Predicted effects of interface mutations in a helical minibinder against a molybdopterin synthase sulfur carrier subunit

The target was the molybdopterin synthase sulfur carrier subunit from an Alphaproteobacteria bacterium, a small protein that carries sulfur for the assembly of the molybdenum cofactor. The chain modelled here may be one domain of it. All structures and binding effects described below were computed, not measured.

Target sequence: MSGSITLTVNLFGAFRGHENGKPLTLSLPHGATLVQARSALKAALNDHPLIDDSALADETQILPEDAVFERDTQLAILPPVCGG

The binder was an 88-residue minibinder that met the target mainly through two helices. Its starting sequence was the first parent sequence, and each mutant was compared with the parent sequence current at that point.

Starting binder sequence: SPSEAEKEEAREAFQKALDEFMEVAKGSKNPKRATKYQSMLALMFLRFLRGKVSLESYKKFLEKFRAKIEELDDEEAFEEIKADFDAN

A model of the two together, with the target as the first chain:
Amino acid sequence: MSGSITLTVNLFGAFRGHENGKPLTLSLPHGATLVQARSALKAALNDHPLIDDSALADETQILPEDAVFERDTQLAILPPVCGG
Amino acid sequence: SPSEAEKEEAREAFQKALDEFMEVAKGSKNPKRATKYQSMLALMFLRFLRGKVSLESYKKFLEKFRAKIEELDDEEAFEEIKADFDAN
């Protein structure tokens, strides 16, 4: 019952078109991993092809691969940067 | 805490800066630095959403950011933007 958190994901770049740039909310278990969050994003964004290569950020950093979410969090998803 | 109108204005400004940055970044030989530029853009927006940065300060950061993106591969330009980012 008290085991879920809300991730609010701000959509930019290639992701903006799905909801006209409005933030997307995800309800996930407390302690959800970045892998679980990315999977939920894929479902919500109709398996957008850039999600697996995208970065997720909170206000302090680009989240590491082993990040977990312990509380309601504001995030941004950013498309991959092409370097050549 | 920013109003809905302020949030929408900030999102529009962020998207414009991101679009311009991503176009310049296509030619970059340093994807790690390009990713750091992109991360500063995103993190400043999230600071604004949390009320830690005013809309005015956020827009001033974006103006400086956009003025420097043609110098994407220059270390001094990066350090100038990072200093401004760290000051907010």

The site on the target combined a greasy surface with polar and charged edges. Target residues F12, L78 and V81 offered hydrophobic contacts, while R16 and E59 carried opposite charges. In the starting model, binder residues F14, L18 and F45 lay against target F12, and binder A42 touched target L78. Binder Q15 and Q38 hydrogen-bonded to the backbone of target G13 and P79, respectively. Binder R50 and K52 both formed salt bridges with target E59.

The first mutation was A42P, in helix 2 of the binder. The A42P variant was predicted to be a stronger binder than the parent sequence, and it became the new parent. A42 had touched only target L78, whereas P42 contacted both A57 and L78. The larger nonpolar side chain probably suited this hydrophobic patch better than alanine's small one.

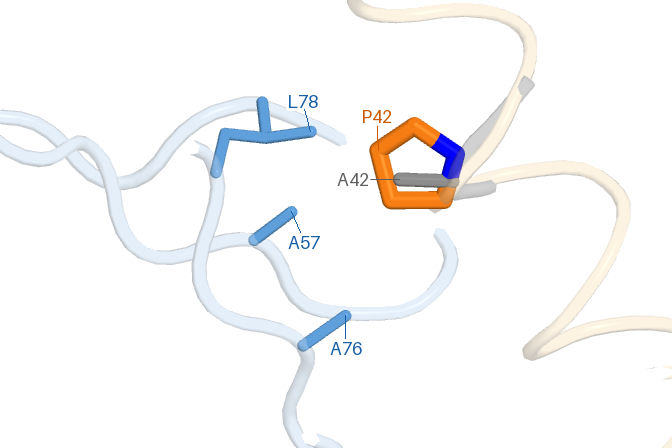
Close-up of A42P, with the old side chain in gray, the new one in orange and target residues A57, A76 and L78 in blue. Here and below, any dashes link polar atoms that lie close in one sampled model; some don't hold up in repeat predictions, and the text doesn't count them.

The next mutant carried L49E, further along helix 2. The predicted direction of binding was downward, and the parent sequence was retained. L49 had made only marginal contact with target N10 and Q74, while E49 gained a hydrogen bond to N10. That gain evidently did not compensate for the change, perhaps because a charged side chain replaced a nonpolar one.

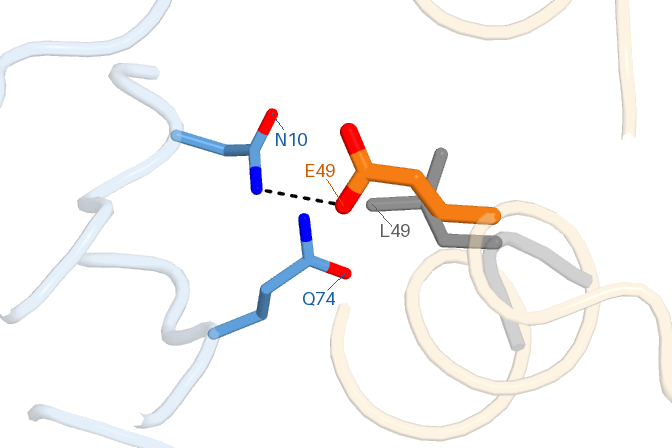
Close-up of L49E with target residues N10 and Q74.

L46V shortened a helix 2 side chain at the centre of the interface. By prediction, this variant engaged the target about as strongly as the parent sequence did, and it was not carried forward. V46 kept the contacts with target D58, E59, Q74 and L75 but lost the one with A57. Elsewhere, binder R11 gained a hydrogen bond to target N10 and L43 reached I62, which may have offset the smaller side chain.

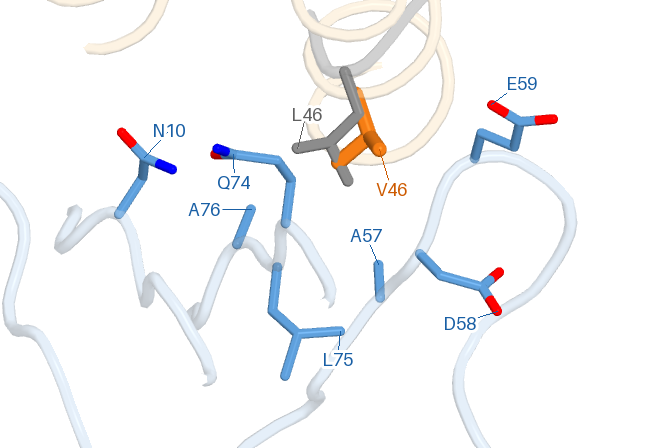
Close-up of L46V with target residues N10, A57, D58, E59, Q74, L75 and A76.

Q15N replaced one amide side chain in helix 1 with a shorter one. Following Q15N, the binder was expected to bind the target more tightly, and the mutation was kept in the new parent sequence. N15 preserved both the hydrogen bond to the backbone of target G13 and the contact with R16. Binder D19 also gained a salt bridge with R16, a plausible source of the improvement, although binder R11 now sat near the like-charged K22 of the target.

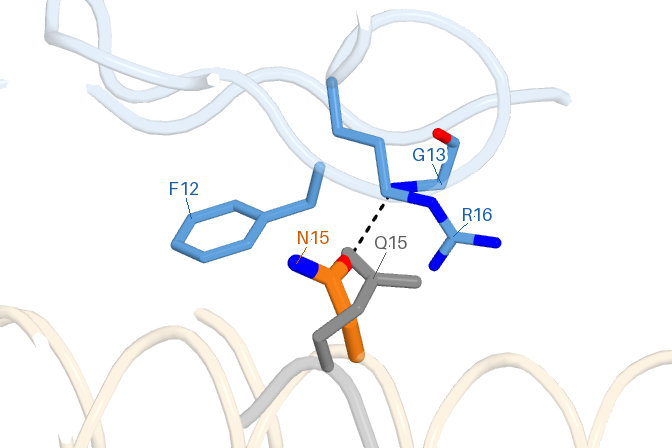
Close-up of Q15N with target residues F12, G13 and R16.

L18W placed a much bulkier aromatic side chain in helix 1. Introducing it was predicted to lower affinity for the target by a large margin, so L18 was retained. The leucine had rested against target F12 and L78, but W18 could not be placed reliably in the model. Its size may have been too great for the space that leucine occupied.

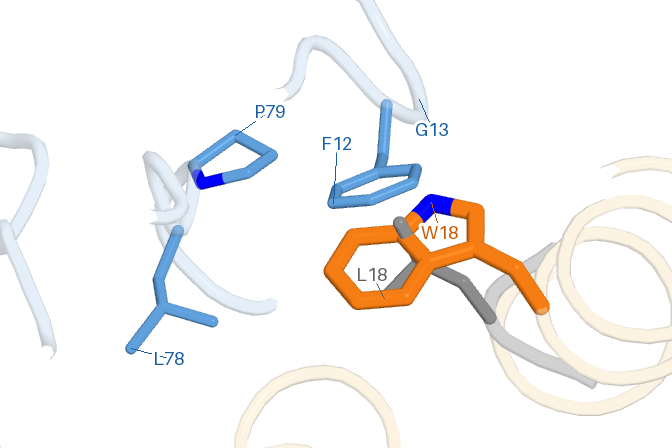
Close-up of L18W with target residues F12, G13, L78 and P79.

L43I exchanged one nonpolar side chain in helix 2 for another of the same size but different shape. The mutation appeared beneficial to predicted binding and was carried forward. L43 had contacted target T60 and Q61; I43 touched these and E59 as well. Binder R47 also gained a hydrogen bond to the backbone of E59. The better fit of the branched side chain and this added polar contact may both have contributed.

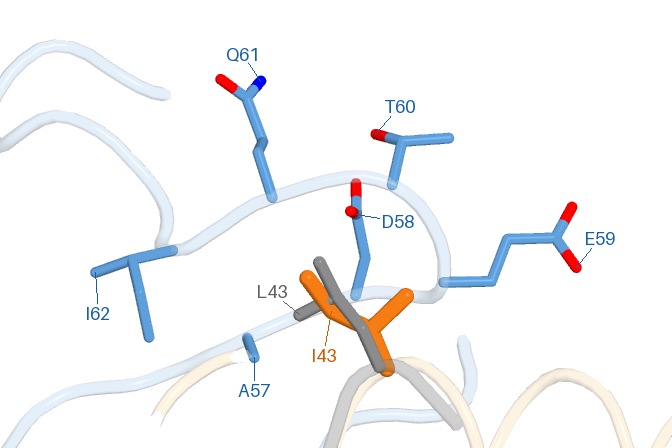
Close-up of L43I with target residues A57, D58, E59, T60, Q61 and I62.

The next mutant combined two mutations, M22Q + L46M, one in each helix. It was predicted to be a stronger binder than the parent sequence and became the new parent. M22 had contacted target V81, whereas Q22 hydrogen-bonded to the backbone of P80. M46 kept the contacts of L46 with D58, E59, Q74 and L75 and added A76. Binder R50 gained a hydrogen bond to the backbone of Q74, while K52 lost its salt bridge with E59. Because the mutations were made together, neither can be credited alone.

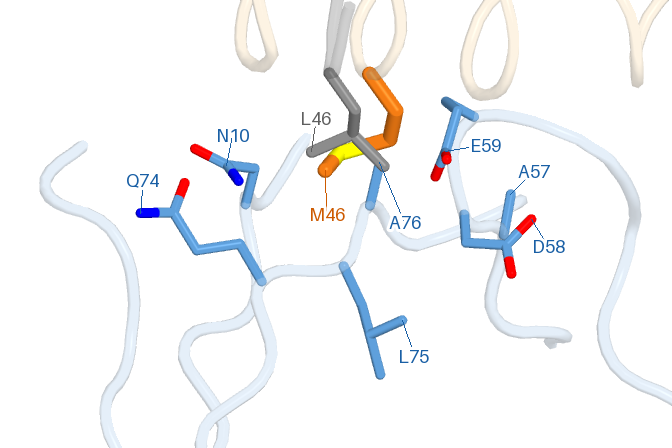
Close-up of L46M with target residues N10, A57, D58, E59, Q74, L75 and A76.

L49A returned to position 49, this time with a small nonpolar side chain. The predicted direction of binding was again downward, and L49 stayed in place. The slight contacts of L49 with target N10 and Q74 disappeared, and binder N15 lost its contact with F12. With both alanine and glutamate disfavoured here, a large nonpolar side chain seemed to matter more than its few target contacts suggested.

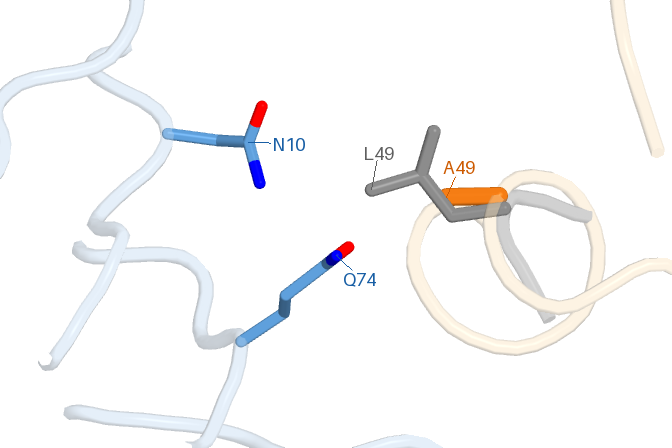
Close-up of L49A with target residues N10 and Q74.

F14L + P42R changed one residue in each helix. This variant was predicted to engage the target far less strongly than the parent sequence did, and neither mutation was kept. F14 had lain against target F12, and P42 against A57 and L78, but neither L14 nor R42 could be positioned with confidence. Loss of an aromatic ring and the arrival of a charge in a nonpolar patch were both plausible causes, which this pair could not separate.

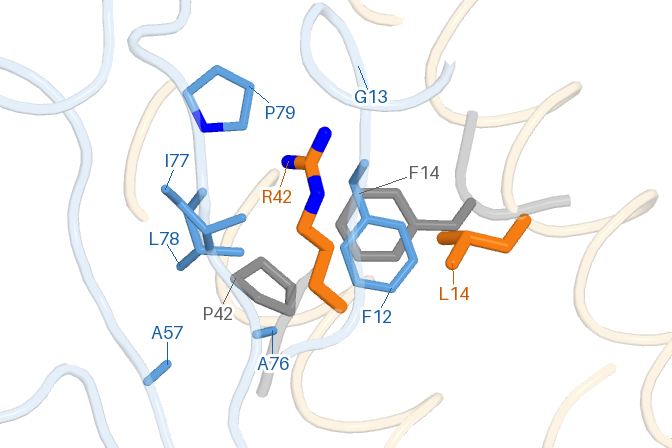
Close-up of F14L and P42R with target residues F12, G13, A57, A76, I77, L78 and P79.

T35R + P42G altered two helix 2 positions. Following these mutations, the binder was expected to bind the target less tightly, and the parent sequence was unchanged. R35 made fuller contact with target V81 than T35 had, but G42 kept only traces of the contacts of P42 with A57 and L78. The loss of the proline side chain may have outweighed the gain at V81, though the pair alone could not establish this.

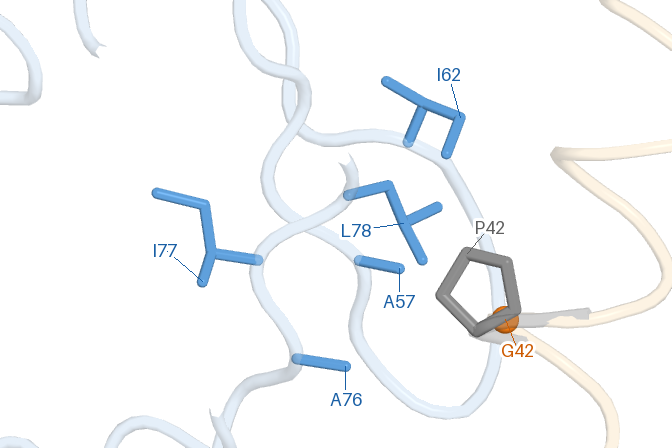
Close-up of P42G, from the mutant that also carried T35R, with target residues A57, I62, A76, I77 and L78.

P42G was then examined alone. Introducing it was predicted to lower affinity for the target, and P42 was retained. Contact with target A57 and L78 again fell to a minimum, and binder Q38 lost its contact with L78. New contacts from F14 to L78 and from N15 to R16 did not make up the difference. Glycine has no side chain with which to cover this hydrophobic patch, so the result was consistent with the value of proline there.

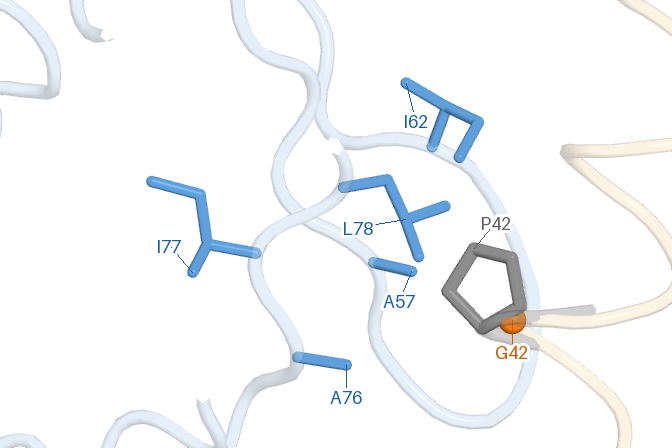
Close-up of P42G as a single mutation, with target residues A57, I62, A76, I77 and L78.

Q38L replaced a polar helix 2 side chain with a nonpolar one. The mutation appeared inconsequential for predicted binding and was not carried forward. Q38 had contacted target L78 and V81 while hydrogen-bonding to the backbone of P79. L38 kept the two nonpolar contacts but lost the hydrogen bond. The greasier side chain may have balanced that loss beside such hydrophobic neighbours.

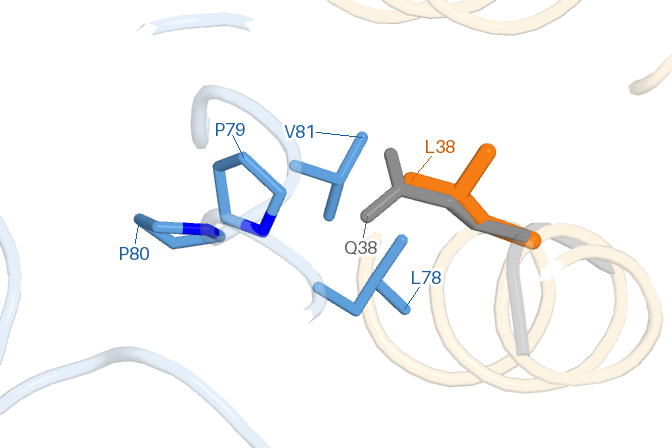
Close-up of Q38L with target residues L78, P79, P80 and V81.

R50H shortened a charged side chain near the end of helix 2. The variant was predicted to be a weaker binder than the parent sequence, and R50 was kept. R50 had formed a salt bridge with target E59 and a hydrogen bond to the backbone of Q74; H50 only grazed both residues. Binder K52 regained its salt bridge with E59, but this apparently did not replace what the arginine had supplied.

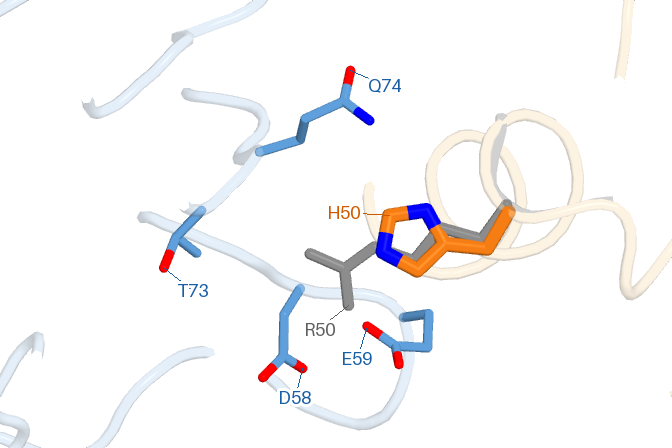
Close-up of R50H with target residues D58, E59, T73 and Q74.

K52Y exchanged a loop lysine for an aromatic residue. The predicted direction of binding was neither upward nor downward, and the parent sequence was retained. Both K52 and Y52 lay against target E59, and K52 had formed no salt bridge in this parent. Contact alone may therefore have been enough at this position.

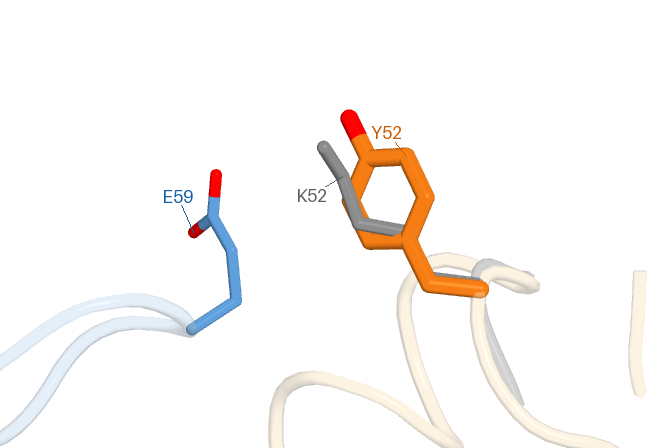
Close-up of K52Y with target residue E59.

R50Q removed the positive charge at position 50 but left a polar side chain. This variant was predicted to engage the target less strongly than the parent sequence did, and it was set aside. Q50 still touched target E59 and hydrogen-bonded to it, yet the salt bridge and the hydrogen bond to the backbone of Q74 were gone. As with histidine, the shortfall probably reflected the loss of arginine's charge and reach.

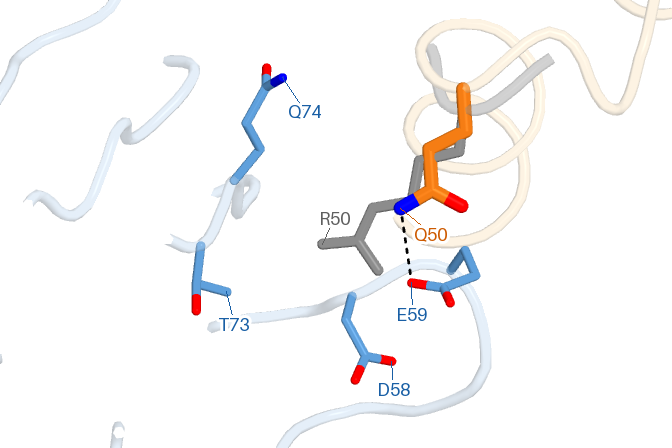
Close-up of R50Q with target residues D58, E59, T73 and Q74.

N15I put a nonpolar side chain at a polar helix 1 position. Following N15I, the binder was expected to bind the target less tightly, and N15 was retained. I15 still contacted target F12 and R16 but could not form the side-chain hydrogen bond to the backbone of G13, which probably contributed to the loss. The hydrogen bonds from binder Q22 and R50 to the target backbone also disappeared.

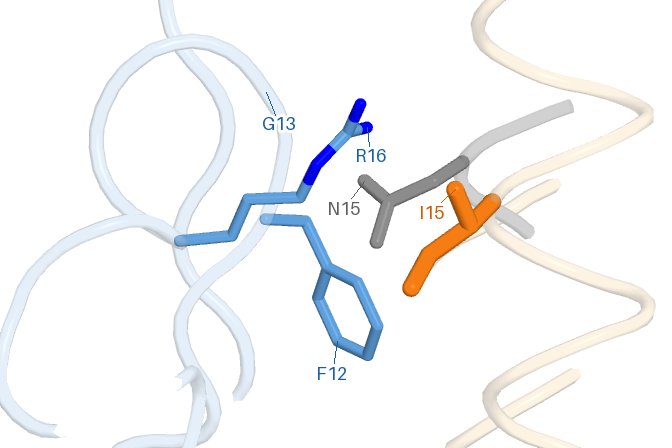
Close-up of N15I with target residues F12, G13 and R16.

S28G lay in the loop following helix 1. Introducing it was predicted to lower affinity for the target by a large margin, so S28 was kept. Neither residue made steady contact with the target. Binder R50 lost its hydrogen bond to the backbone of Q74, while F14 gained contact with L78 and K52 a salt bridge with E59. These mixed changes do not explain so large an effect.

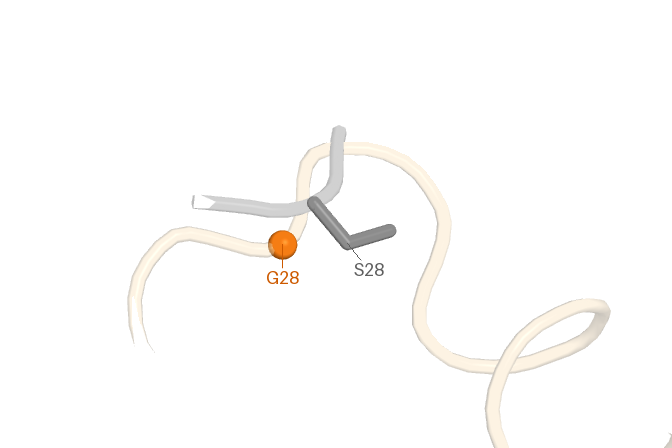
Close-up of S28G, with no target residue near enough to be drawn.

A25E introduced a larger, charged side chain near the end of helix 1. The mutation appeared strongly detrimental to predicted binding, and A25 was retained. A25 had only skimmed target V81 and C82, whereas E25 contacted C82 and hydrogen-bonded to its backbone. Even so, binder Q22 lost its hydrogen bond to the backbone of P80 and N15 its contact with F12. The added bulk or charge may have been poorly tolerated here.

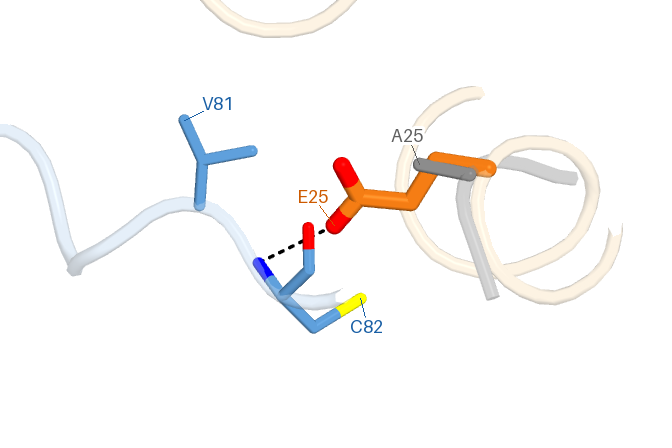
Close-up of A25E with target residues V81 and C82.

F45L replaced an aromatic side chain in helix 2 with a smaller nonpolar one. The variant was predicted to be a far weaker binder than the parent sequence, which therefore remained unchanged. F45 had contacted target N10 and F12, but L45 reached only F12. New contacts elsewhere, including a salt bridge from binder K52 to E59, did not compensate. The loss of aromatic surface beside F12 was a likely contributor.

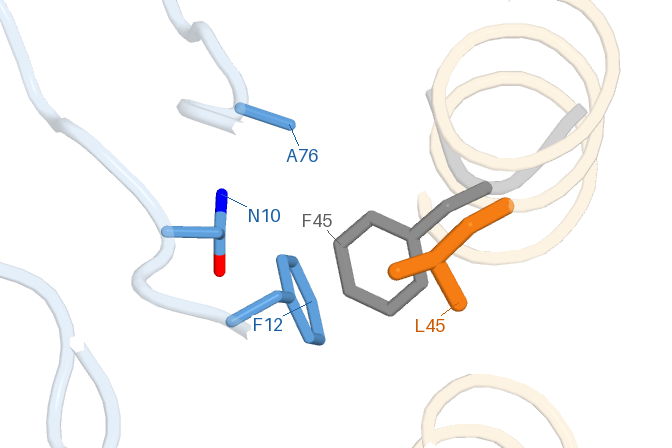
Close-up of F45L with target residues N10, F12 and A76.

The best design overall was thus the parent sequence reached with M22Q + L46M, which also carried A42P, Q15N and L43I. It was predicted to bind far more strongly than the starting binder, and its modelled interface was confident.

Final binder sequence: SPSEAEKEEAREAFNKALDEFQEVAKGSKNPKRATKYQSMLPIMFMRFLRGKVSLESYKKFLEKFRAKIEELDDEEAFEEIKADFDAN

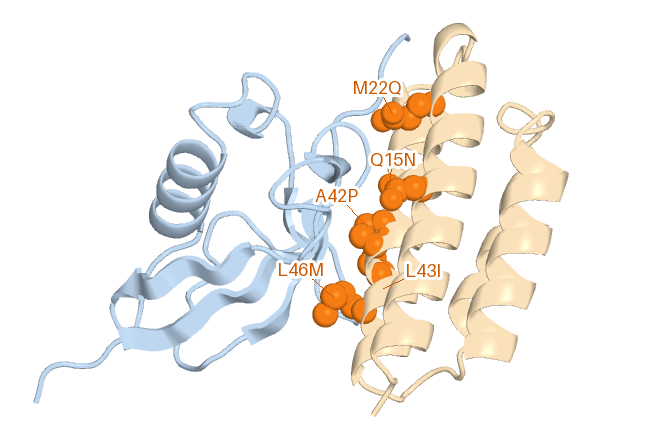
The whole final complex, with the target in pale blue, the binder in pale orange and the side chains that differ from the start shown as orange spheres.

Taken together, the predictions favor a binder that covers the target's hydrophobic surface closely and places polar groups precisely at its edges. Beside target F12, an aromatic residue is favored at position 45, and leucine is preferred to tryptophan at 18. F14 also lies against F12, but its replacement was tested only together with P42R, so its own importance remains uncertain. Against target A57 and L78, position 42 favors the compact nonpolar proline over alanine or glycine; arginine there appeared only in a poor double mutant.

Near target E59, T60 and Q61, isoleucine is favored over leucine at 43. Position 46 accepts leucine or valine about equally, while the benefit of methionine there cannot be separated from that of Q22. At 49, a large nonpolar residue is favored over alanine or glutamate, despite its few contacts.

The polar positions are more specific. Asparagine is favored at 15, where it can hydrogen-bond to the backbone of target G13, and arginine at 50, where it can pair with E59 and reach the backbone of Q74. Positions 38 and 52 are more permissive: leucine matched glutamine at the first, and tyrosine matched lysine at the second. The predictions also advise against glutamate at 25 and glycine at 28, even though the contacts leave the second effect unexplained. A new hydrogen bond is no guarantee of stronger predicted binding, as both glutamate mutants showed.